Interviewer: This site on Halanaerobium acylphosphatase mixes charged and polar side chains with aromatic rings and glycine-rich backbone. How does a binder satisfy them together?

Designer: It has to cover the greasy surfaces without leaving polar groups buried and unpaired. The structures and binding effects here are all predictions and may be mistaken.

Interviewer: The target reads: MTVKKVQKQIFISGRVQGVGFRAFCQKQASALKIKGWVKNLKDSRVEAVIEGKETNIRQMIKKLKKGPSFARVDNLKIIDRDLTGFNNFEIKY

The starting minibinder, 81 residues long, reads: MKTEAQRRYEAALERFLALAKRLLSRRLGEVSVTAEPDRINGEPIERVRIRAGGRERVEPIPQENVPYYLQMPEALETKLQ

In silico complex, binder last:
């Protein structure tokens, strides 16, 4: 009965830029009803803030560990955050 | 003279615009979809201009994502919603 929503801030390291990673995140977020955003960082990492049902967030993290076909994901740094109440999932610049 | 990489990207962009037009036409009817290169915070993007029924909007699309949207039409449909 309990709807348990969480927000995670995730830093993704590896060969993760230039491989369609942000489009991959957008597809997965849509499928899992996750809101938030994703952006490329100047230090070559990808940063995502994802908010949604805890079970769906766990599935999203599994997807992020794989990434799209041409990515190589080396590490995820995951930080718990308070809820924001995002209404969409967007690619940031 | 264009490089092989530039020619390949332009072909992908042409297919991307055709895909976007197909997806949007199902919802909006007659649409026009064009693109112009630009940069946001140093990142190369396409300014994708969508015109339908006298209305217009512009969506930024990272150039790096253009070929991947061809493989993920659902993601593009969500983006252009």
């Amino acid at each position: 009965m309990t709807v348990k929503k969480v927000q995670k801030q995730i830093f993704i390291s590896g060969r993760v830029q230039g491989v369609g990673f942000r489009a991959f995140c957008q597809k997965q977020a849509s499928a899992l009803k996750i809101k938030g955003w994703v952006k490329n960082l100047k230090d070559s990492r990808v940063e995502a803030v994802i908010e949604g049902k805890e079970t769906n967030i766990r599935q999203m993290i599994k997807k992020l560990k794989k990434g799209p076909s041409f990515a190589r994901v080396d590490n995820l740094k995951i930080i718990d955050r308070d809820l924001t109440g995002f209404n969409n999932f967007e690619i940031k610049y | 003279m264009k490089t092989e990489a530039q020619r390949r990207y332009e072909a992908a962009l042409e297919r991307f615009l055709a895909l976007a037009k197909r997806l949007l036409s199902r919802r909006l009817g007659e649409v026009s979809v064009t693109a112009e290169p630009d940069r946001i915070n140093g990142e190369p993007i396409e300014r994708v201009r969508i015109r339908a029924g006298g209305r217009e909007r512009v969506e930024p699309i990272p150039q790096e994502n253009v070929p991947y949207y061809l493989q993920m039409p659902e993601a593009l449909e969500t983006k252009l919603q």

What does Tyr69Met do to the binder?

Designer: The start has no reliable pose, so Tyr69 has no assignable partners. Predicted binding is essentially unchanged, and the placement stays uncertain. The start remains the running best.

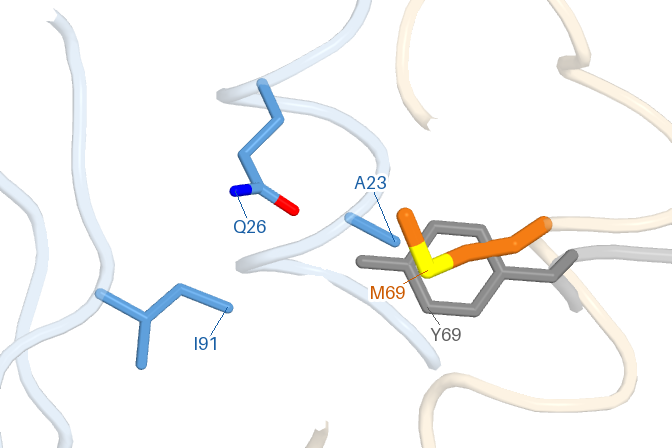
Tyr69Met near target Ala23, Gln26 and Ile91, with the old side chain gray, the new one orange and target residues blue. Dashes in these pictures mark polar contacts in a single prediction; the discussion ignores those that don't recur across predictions.

Interviewer: And Glu43Asp, in the second strand?

Designer: Glu43's partners are equally uncertain. Predicted binding is reduced, and with neither version docked convincingly, contacts cannot explain why.

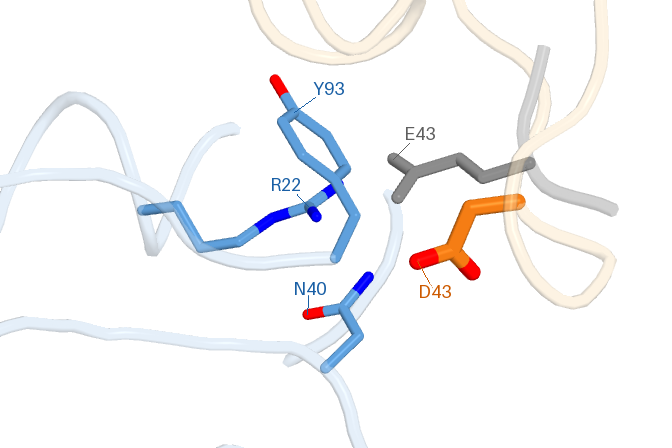
Glu43Asp near target Arg22, Asn40 and Tyr93.

Interviewer: What about Thr78Val, in the third helix?

Designer: Thr78 has no defined contacts either. Predicted binding is improved, and a credible pose appears, with Val78 against target Ser30. Swapping a hydroxyl for a methyl probably makes this spot easier to bury. This mutant becomes the running best.

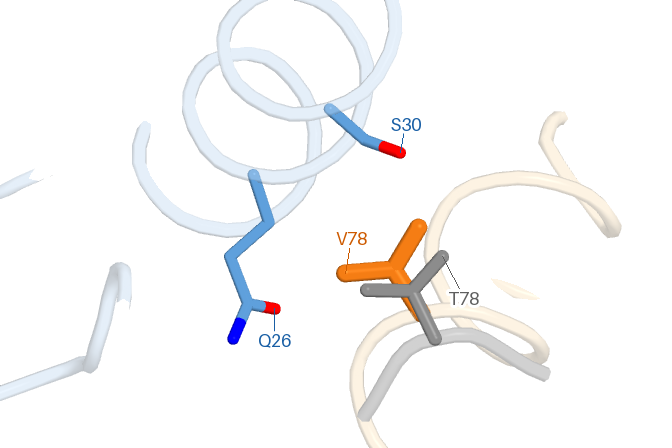
Thr78Val near target Gln26 and Ser30.

Interviewer: How does Tyr68Gln fare on that background?

Designer: Tyr68, in the second helix, hydrogen-bonds to the backbone of target Gly18 and lies against Gly18, Val19, Gly20 and Phe70. Predicted binding is sharply reduced, and the pose becomes unreliable. Glutamine can hydrogen-bond, but presumably cannot cover that loop as a ring does.

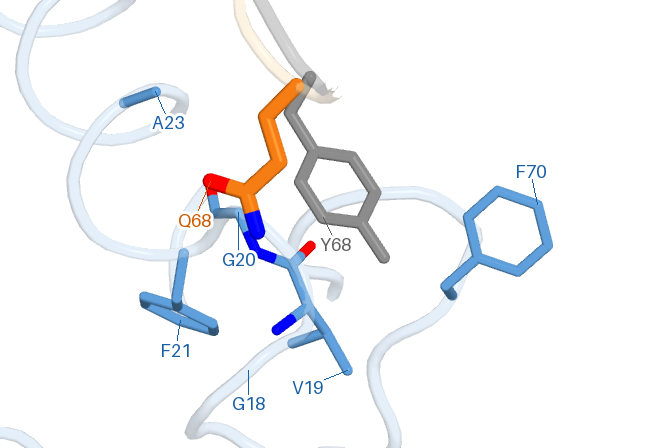
Tyr68Gln overlaid on the earlier pose, near target Gly18, Val19, Gly20 and Phe70.

Interviewer: And Pro62Met, Glu64Asn and Asn65Leu together?

Designer: Pro62 rests on target Arg22 and Tyr93. Glu64 forms a salt bridge with Arg22 and hydrogen-bonds to Gly18's backbone, while Asn65 grazes Gly20, Arg22, Ala23 and Ile91. Predicted binding is greatly reduced, with no clear docking. Losing the salt bridge may contribute, but the three effects are inseparable.

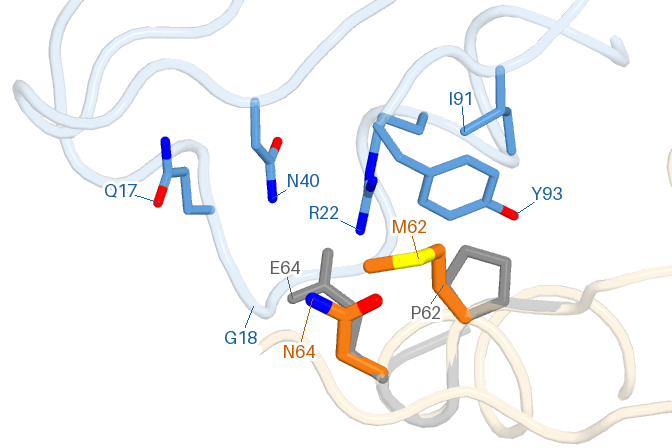
Pro62Met and Glu64Asn overlaid on the earlier pose, near target Gly18, Arg22 and Tyr93.

Interviewer: What if Glu43Asp comes with Tyr69Leu and Gln71Lys?

Designer: Glu43 pairs with target Arg22 and touches Tyr93. Tyr69 sits on Ala23 and hydrogen-bonds to Gln26, and Gln71 brushes Phe70. Predicted binding is heavily reduced, leaving no dependable pose. Aspartate may reach Arg22 poorly and leucine lacks the hydroxyl, though no single mutation can be blamed.

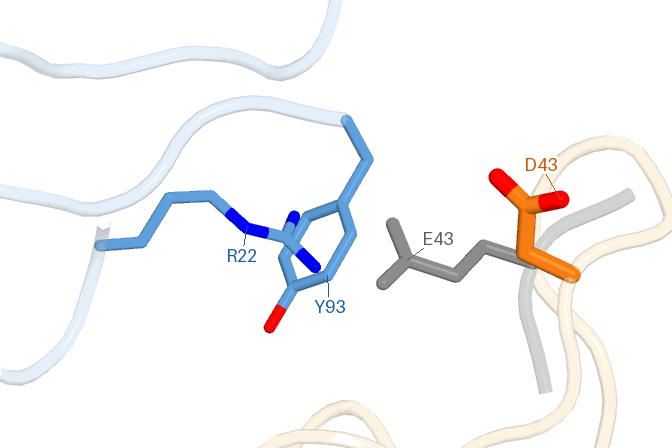
Glu43Asp overlaid on the earlier pose, near target Arg22 and Tyr93.

Interviewer: Asn65Gln adds just one methylene. What happens?

Designer: Asn65 has only those glancing contacts around target Ala23. Predicted binding is strongly reduced, and the docking turns uncertain. Such light contacts hardly explain it, though there may be little room for a longer side chain.

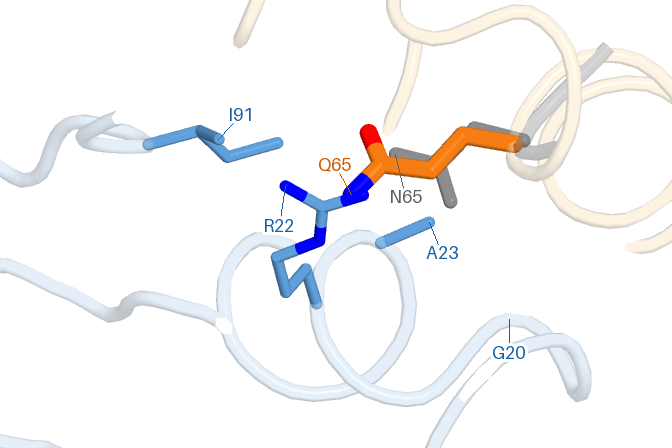
Asn65Gln overlaid on the earlier pose, near target Gly20, Arg22, Ala23 and Ile91.

Interviewer: And Pro62Val alone?

Designer: Pro62, in the third strand, meets target Arg22 and Tyr93. Again predicted binding is much reduced, with no trustworthy pose. Proline's ring may hold the backbone in shape just before the second helix.

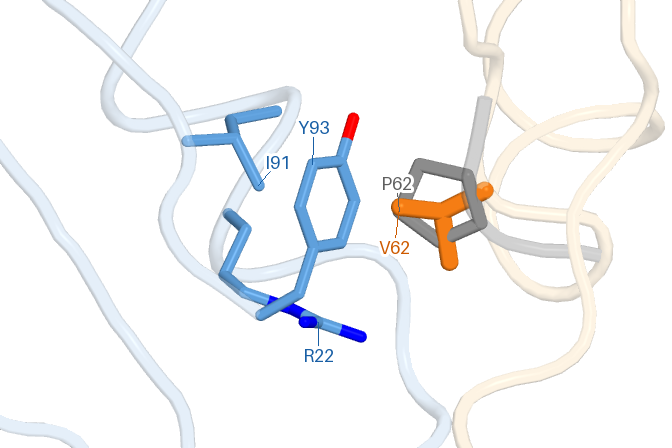
Pro62Val near target Arg22, Ile91 and Tyr93.

Interviewer: What about its neighbor, Ile61Trp?

Designer: Ile61 scarcely reaches target Tyr93. Predicted binding is severely reduced, and the placement becomes doubtful. The bulky indole might disturb the binder's own packing, but the contacts leave that open.

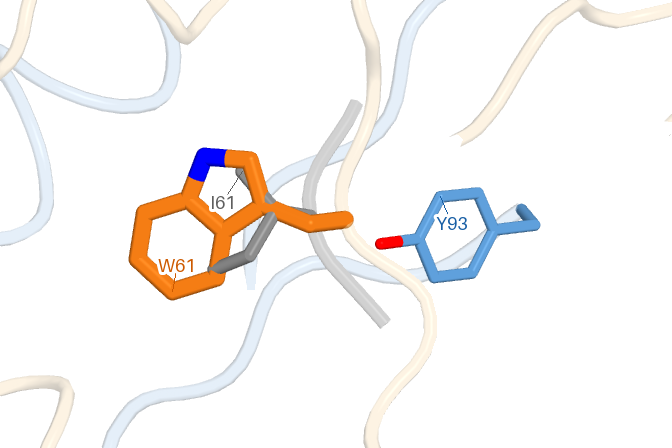
Ile61Trp overlaid on the earlier pose, near target Tyr93.

Interviewer: One residue further back, Pro60Ile?

Designer: Pro60 lies against target Tyr93. Predicted binding is about unchanged. Ile60 keeps that contact and makes a backbone hydrogen bond to Tyr93, while binder Tyr68 shifts from Val19 and Phe70 toward Ala23 and Phe24, losing its bond to Gly18. Either nonpolar side chain seems adequate, and the running best keeps proline.

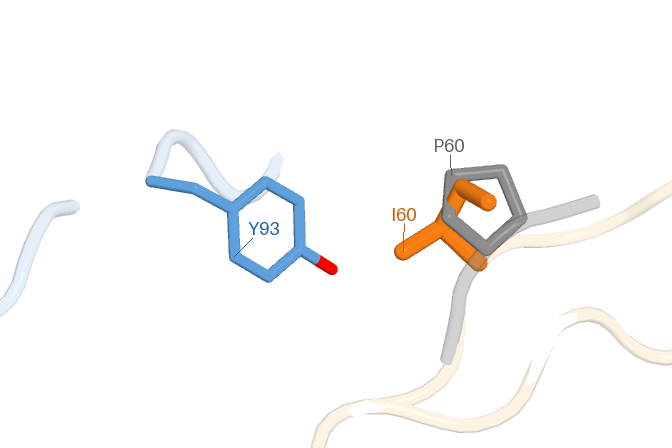
Pro60Ile near target Tyr93.

Interviewer: How does Ile45Glu do?

Designer: Ile45, in the second strand, also presses on target Tyr93. Predicted binding is drastically reduced, and no convincing pose remains. A carboxylate is probably costly to bury against that ring.

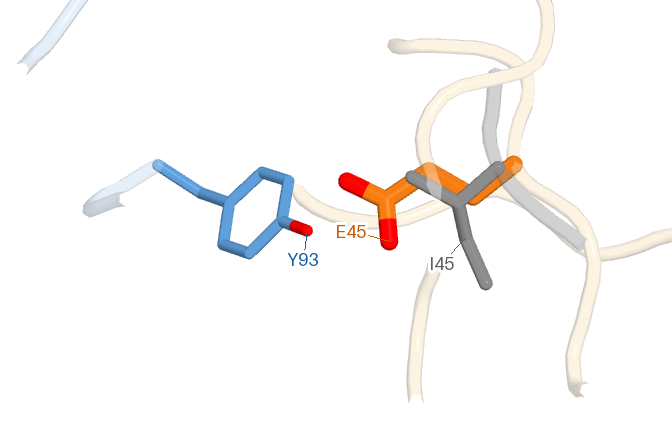
Ile45Glu overlaid on the earlier pose, near target Tyr93.

Interviewer: And Gln71Met?

Designer: Gln71, in the second helix, only skims target Phe70. Predicted binding is greatly improved. Met71 settles onto Phe70, and a flexible thioether likely suits an aromatic face better than an amide does. Binder Tyr68 gains target Ala23, Phe24 and Pro68 while giving up Val19 and the Gly18 hydrogen bond, and binder Glu43 leaves Tyr93. The running best now carries Val78 and Met71.

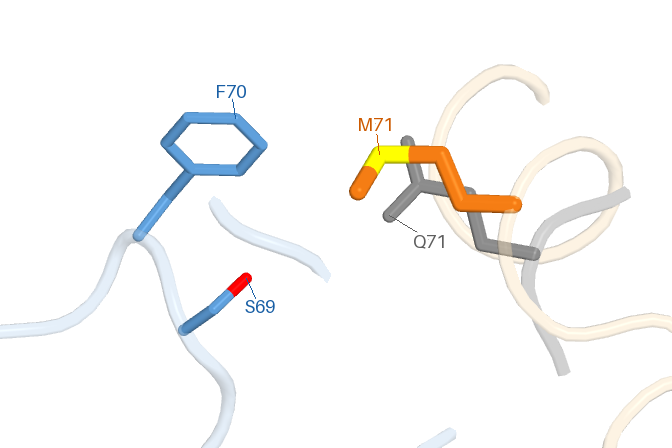
Gln71Met near target Ser69 and Phe70.

Interviewer: What does Lys79Leu do to it?

Designer: Lys79, in the third helix, lightly touches target Gln26 and Tyr93. Predicted binding is sharply reduced, with the pose no longer reliable. Those faint contacts offer no clear explanation.

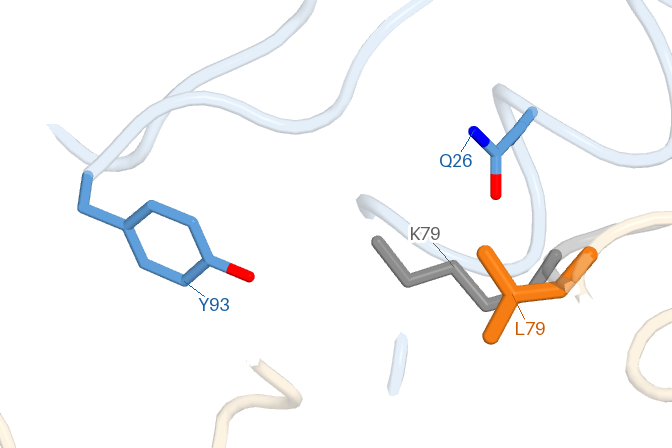
Lys79Leu overlaid on the earlier pose, near target Gln26 and Tyr93.

Interviewer: How about Asn41Ser, Glu74Ala and Val78Gly together?

Designer: Asn41, in a loop, hydrogen-bonds to the backbone of target Tyr93. Glu74 leans on Lys27, and Val78 on Gln26, Lys27 and Ser30. Predicted binding is greatly reduced, and the docking is uncertain. All three side chains shrink, plausibly costing contact, and glycine may loosen the helix, but their shares are unknown.

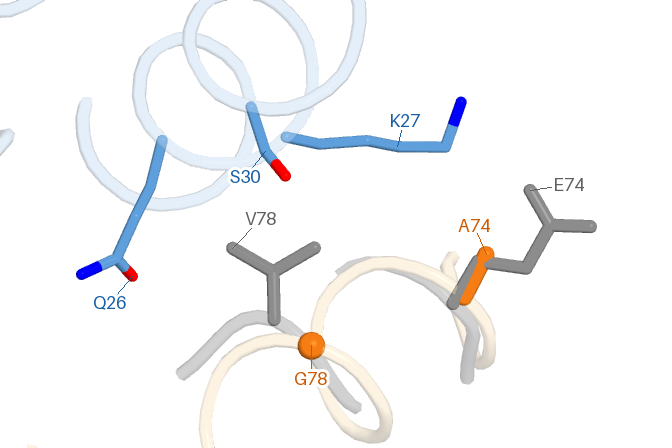
Val78Gly and Glu74Ala near target Gln26, Lys27 and Ser30.

Interviewer: And a larger residue there, Val78Tyr?

Designer: Val78 nestles among those three target helix residues. Predicted binding is much reduced, although a pose survives. Tyr78 keeps Ser30 and reaches Phe89, but loses Gln26 and Lys27. Binder Tyr68 also trades Ala23 and Phe24 for Val19. The ring seems too large for valine's niche and may tilt the binder.

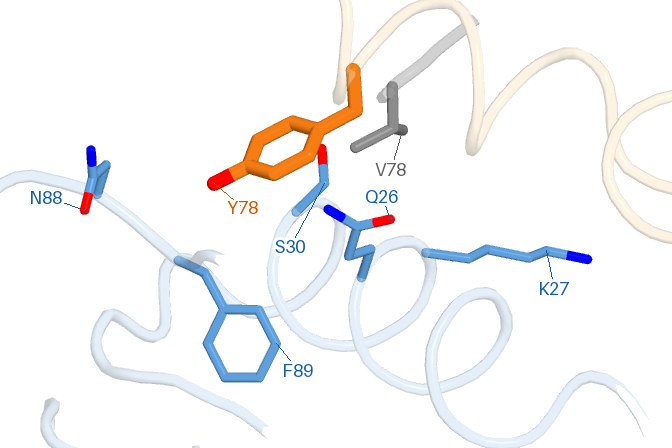
Val78Tyr near target Gln26, Lys27, Ser30 and Phe89.

Interviewer: What comes of Glu36Arg, Ile45Val and Asn65Asp?

Designer: Glu36, in the first strand, has no lasting target contact. Ile45 touches target Tyr93, and Asn65 now rests on Ala23. Predicted binding is improved. Arg36 also lacks a steady partner, Val45 holds Tyr93, Asp65 grazes Gly20 and Ala23, and binder Glu43 regains Tyr93. Position 45 stays nonpolar and 65 stays short, which may be why they fit, but no one mutation can take the credit. All three join the running best.

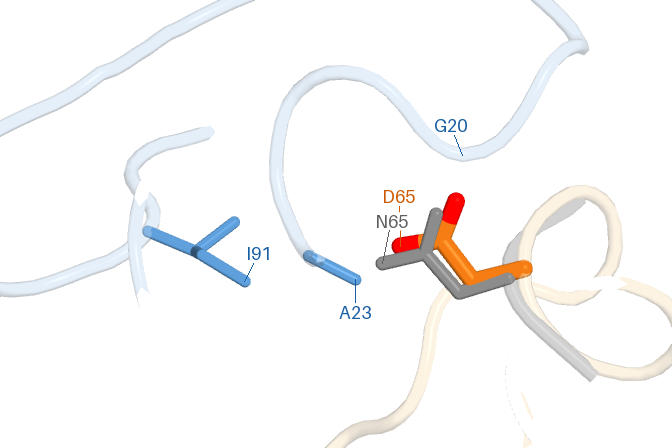
Asn65Asp near target Gly20, Ala23 and Ile91.

Interviewer: And Tyr69Ile?

Designer: Tyr69 sits on target Ala23. Predicted binding is reduced. Ile69 hardly reaches Ala23, binder Tyr68 slides from Ala23 and Phe24 toward Val19 and Phe70, and binder Pro60 loses its backbone hydrogen bond to Tyr93. A short, branched residue may support this pose poorly. The longer methionine is neutral earlier, though in a design with no settled pose.

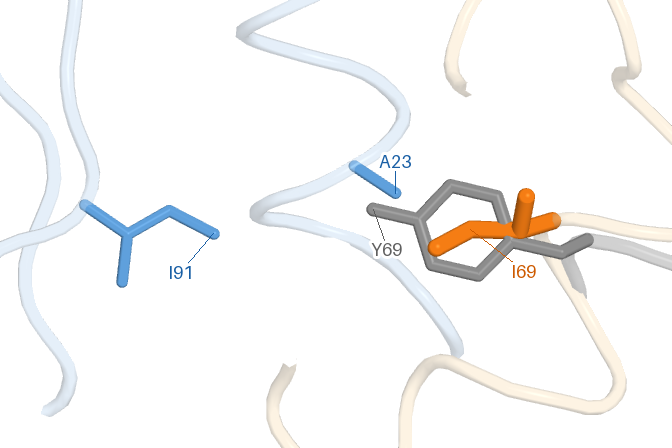
Tyr69Ile near target Ala23 and Ile91.

Interviewer: Which design is best overall?

Designer: The one carrying Glu36Arg, Ile45Val, Asn65Asp, Gln71Met and Thr78Val. Its predicted binding is greatly improved over the start, and its interface is modelled with confidence. It reads: MKTEAQRRYEAALERFLALAKRLLSRRLGEVSVTARPDRINGEPVERVRIRAGGRERVEPIPQEDVPYYLMMPEALEVKLQ

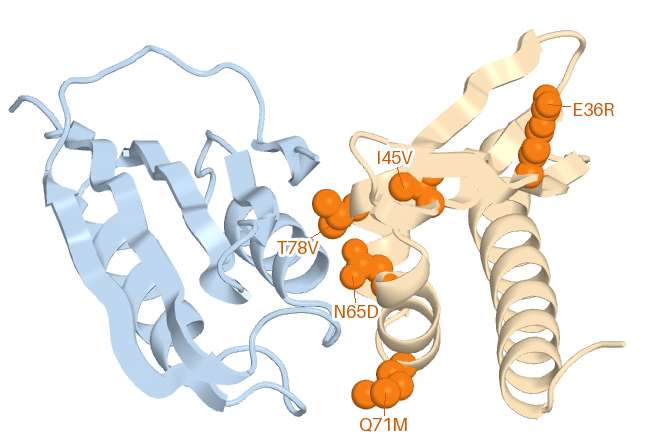
The final complex, with the target pale blue, the binder pale orange and side chains that differ from the start as orange spheres.

Interviewer: So what does this target want from a binder?

Designer: The predictions favor nonpolar cover in three places. Binder Tyr68 spreads its ring over target Gly20, Ala23, Phe24 and Pro68, flanked by Tyr69 on Ala23 and Met71 on Phe70. Compact Val78 fits against target Gln26, Lys27 and Ser30, with binder Glu74 and Ala75 also on Lys27. Binder Ile40, Val45, Pro60 and Pro62 surround target Tyr93.

Polar contacts complete the modelled interface. Binder Glu43 and Glu64 both pair with target Arg22, Glu64 also hydrogen-bonds to Gly18 and Asn40, and binder Asn41 bonds to Tyr93's backbone.

The predictions also favor keeping binder Pro62, Lys79 and a short polar residue at 65. They argue against a negative charge at 45, a bulky ring at 61 or 78, glutamine at 68 and isoleucine at 69.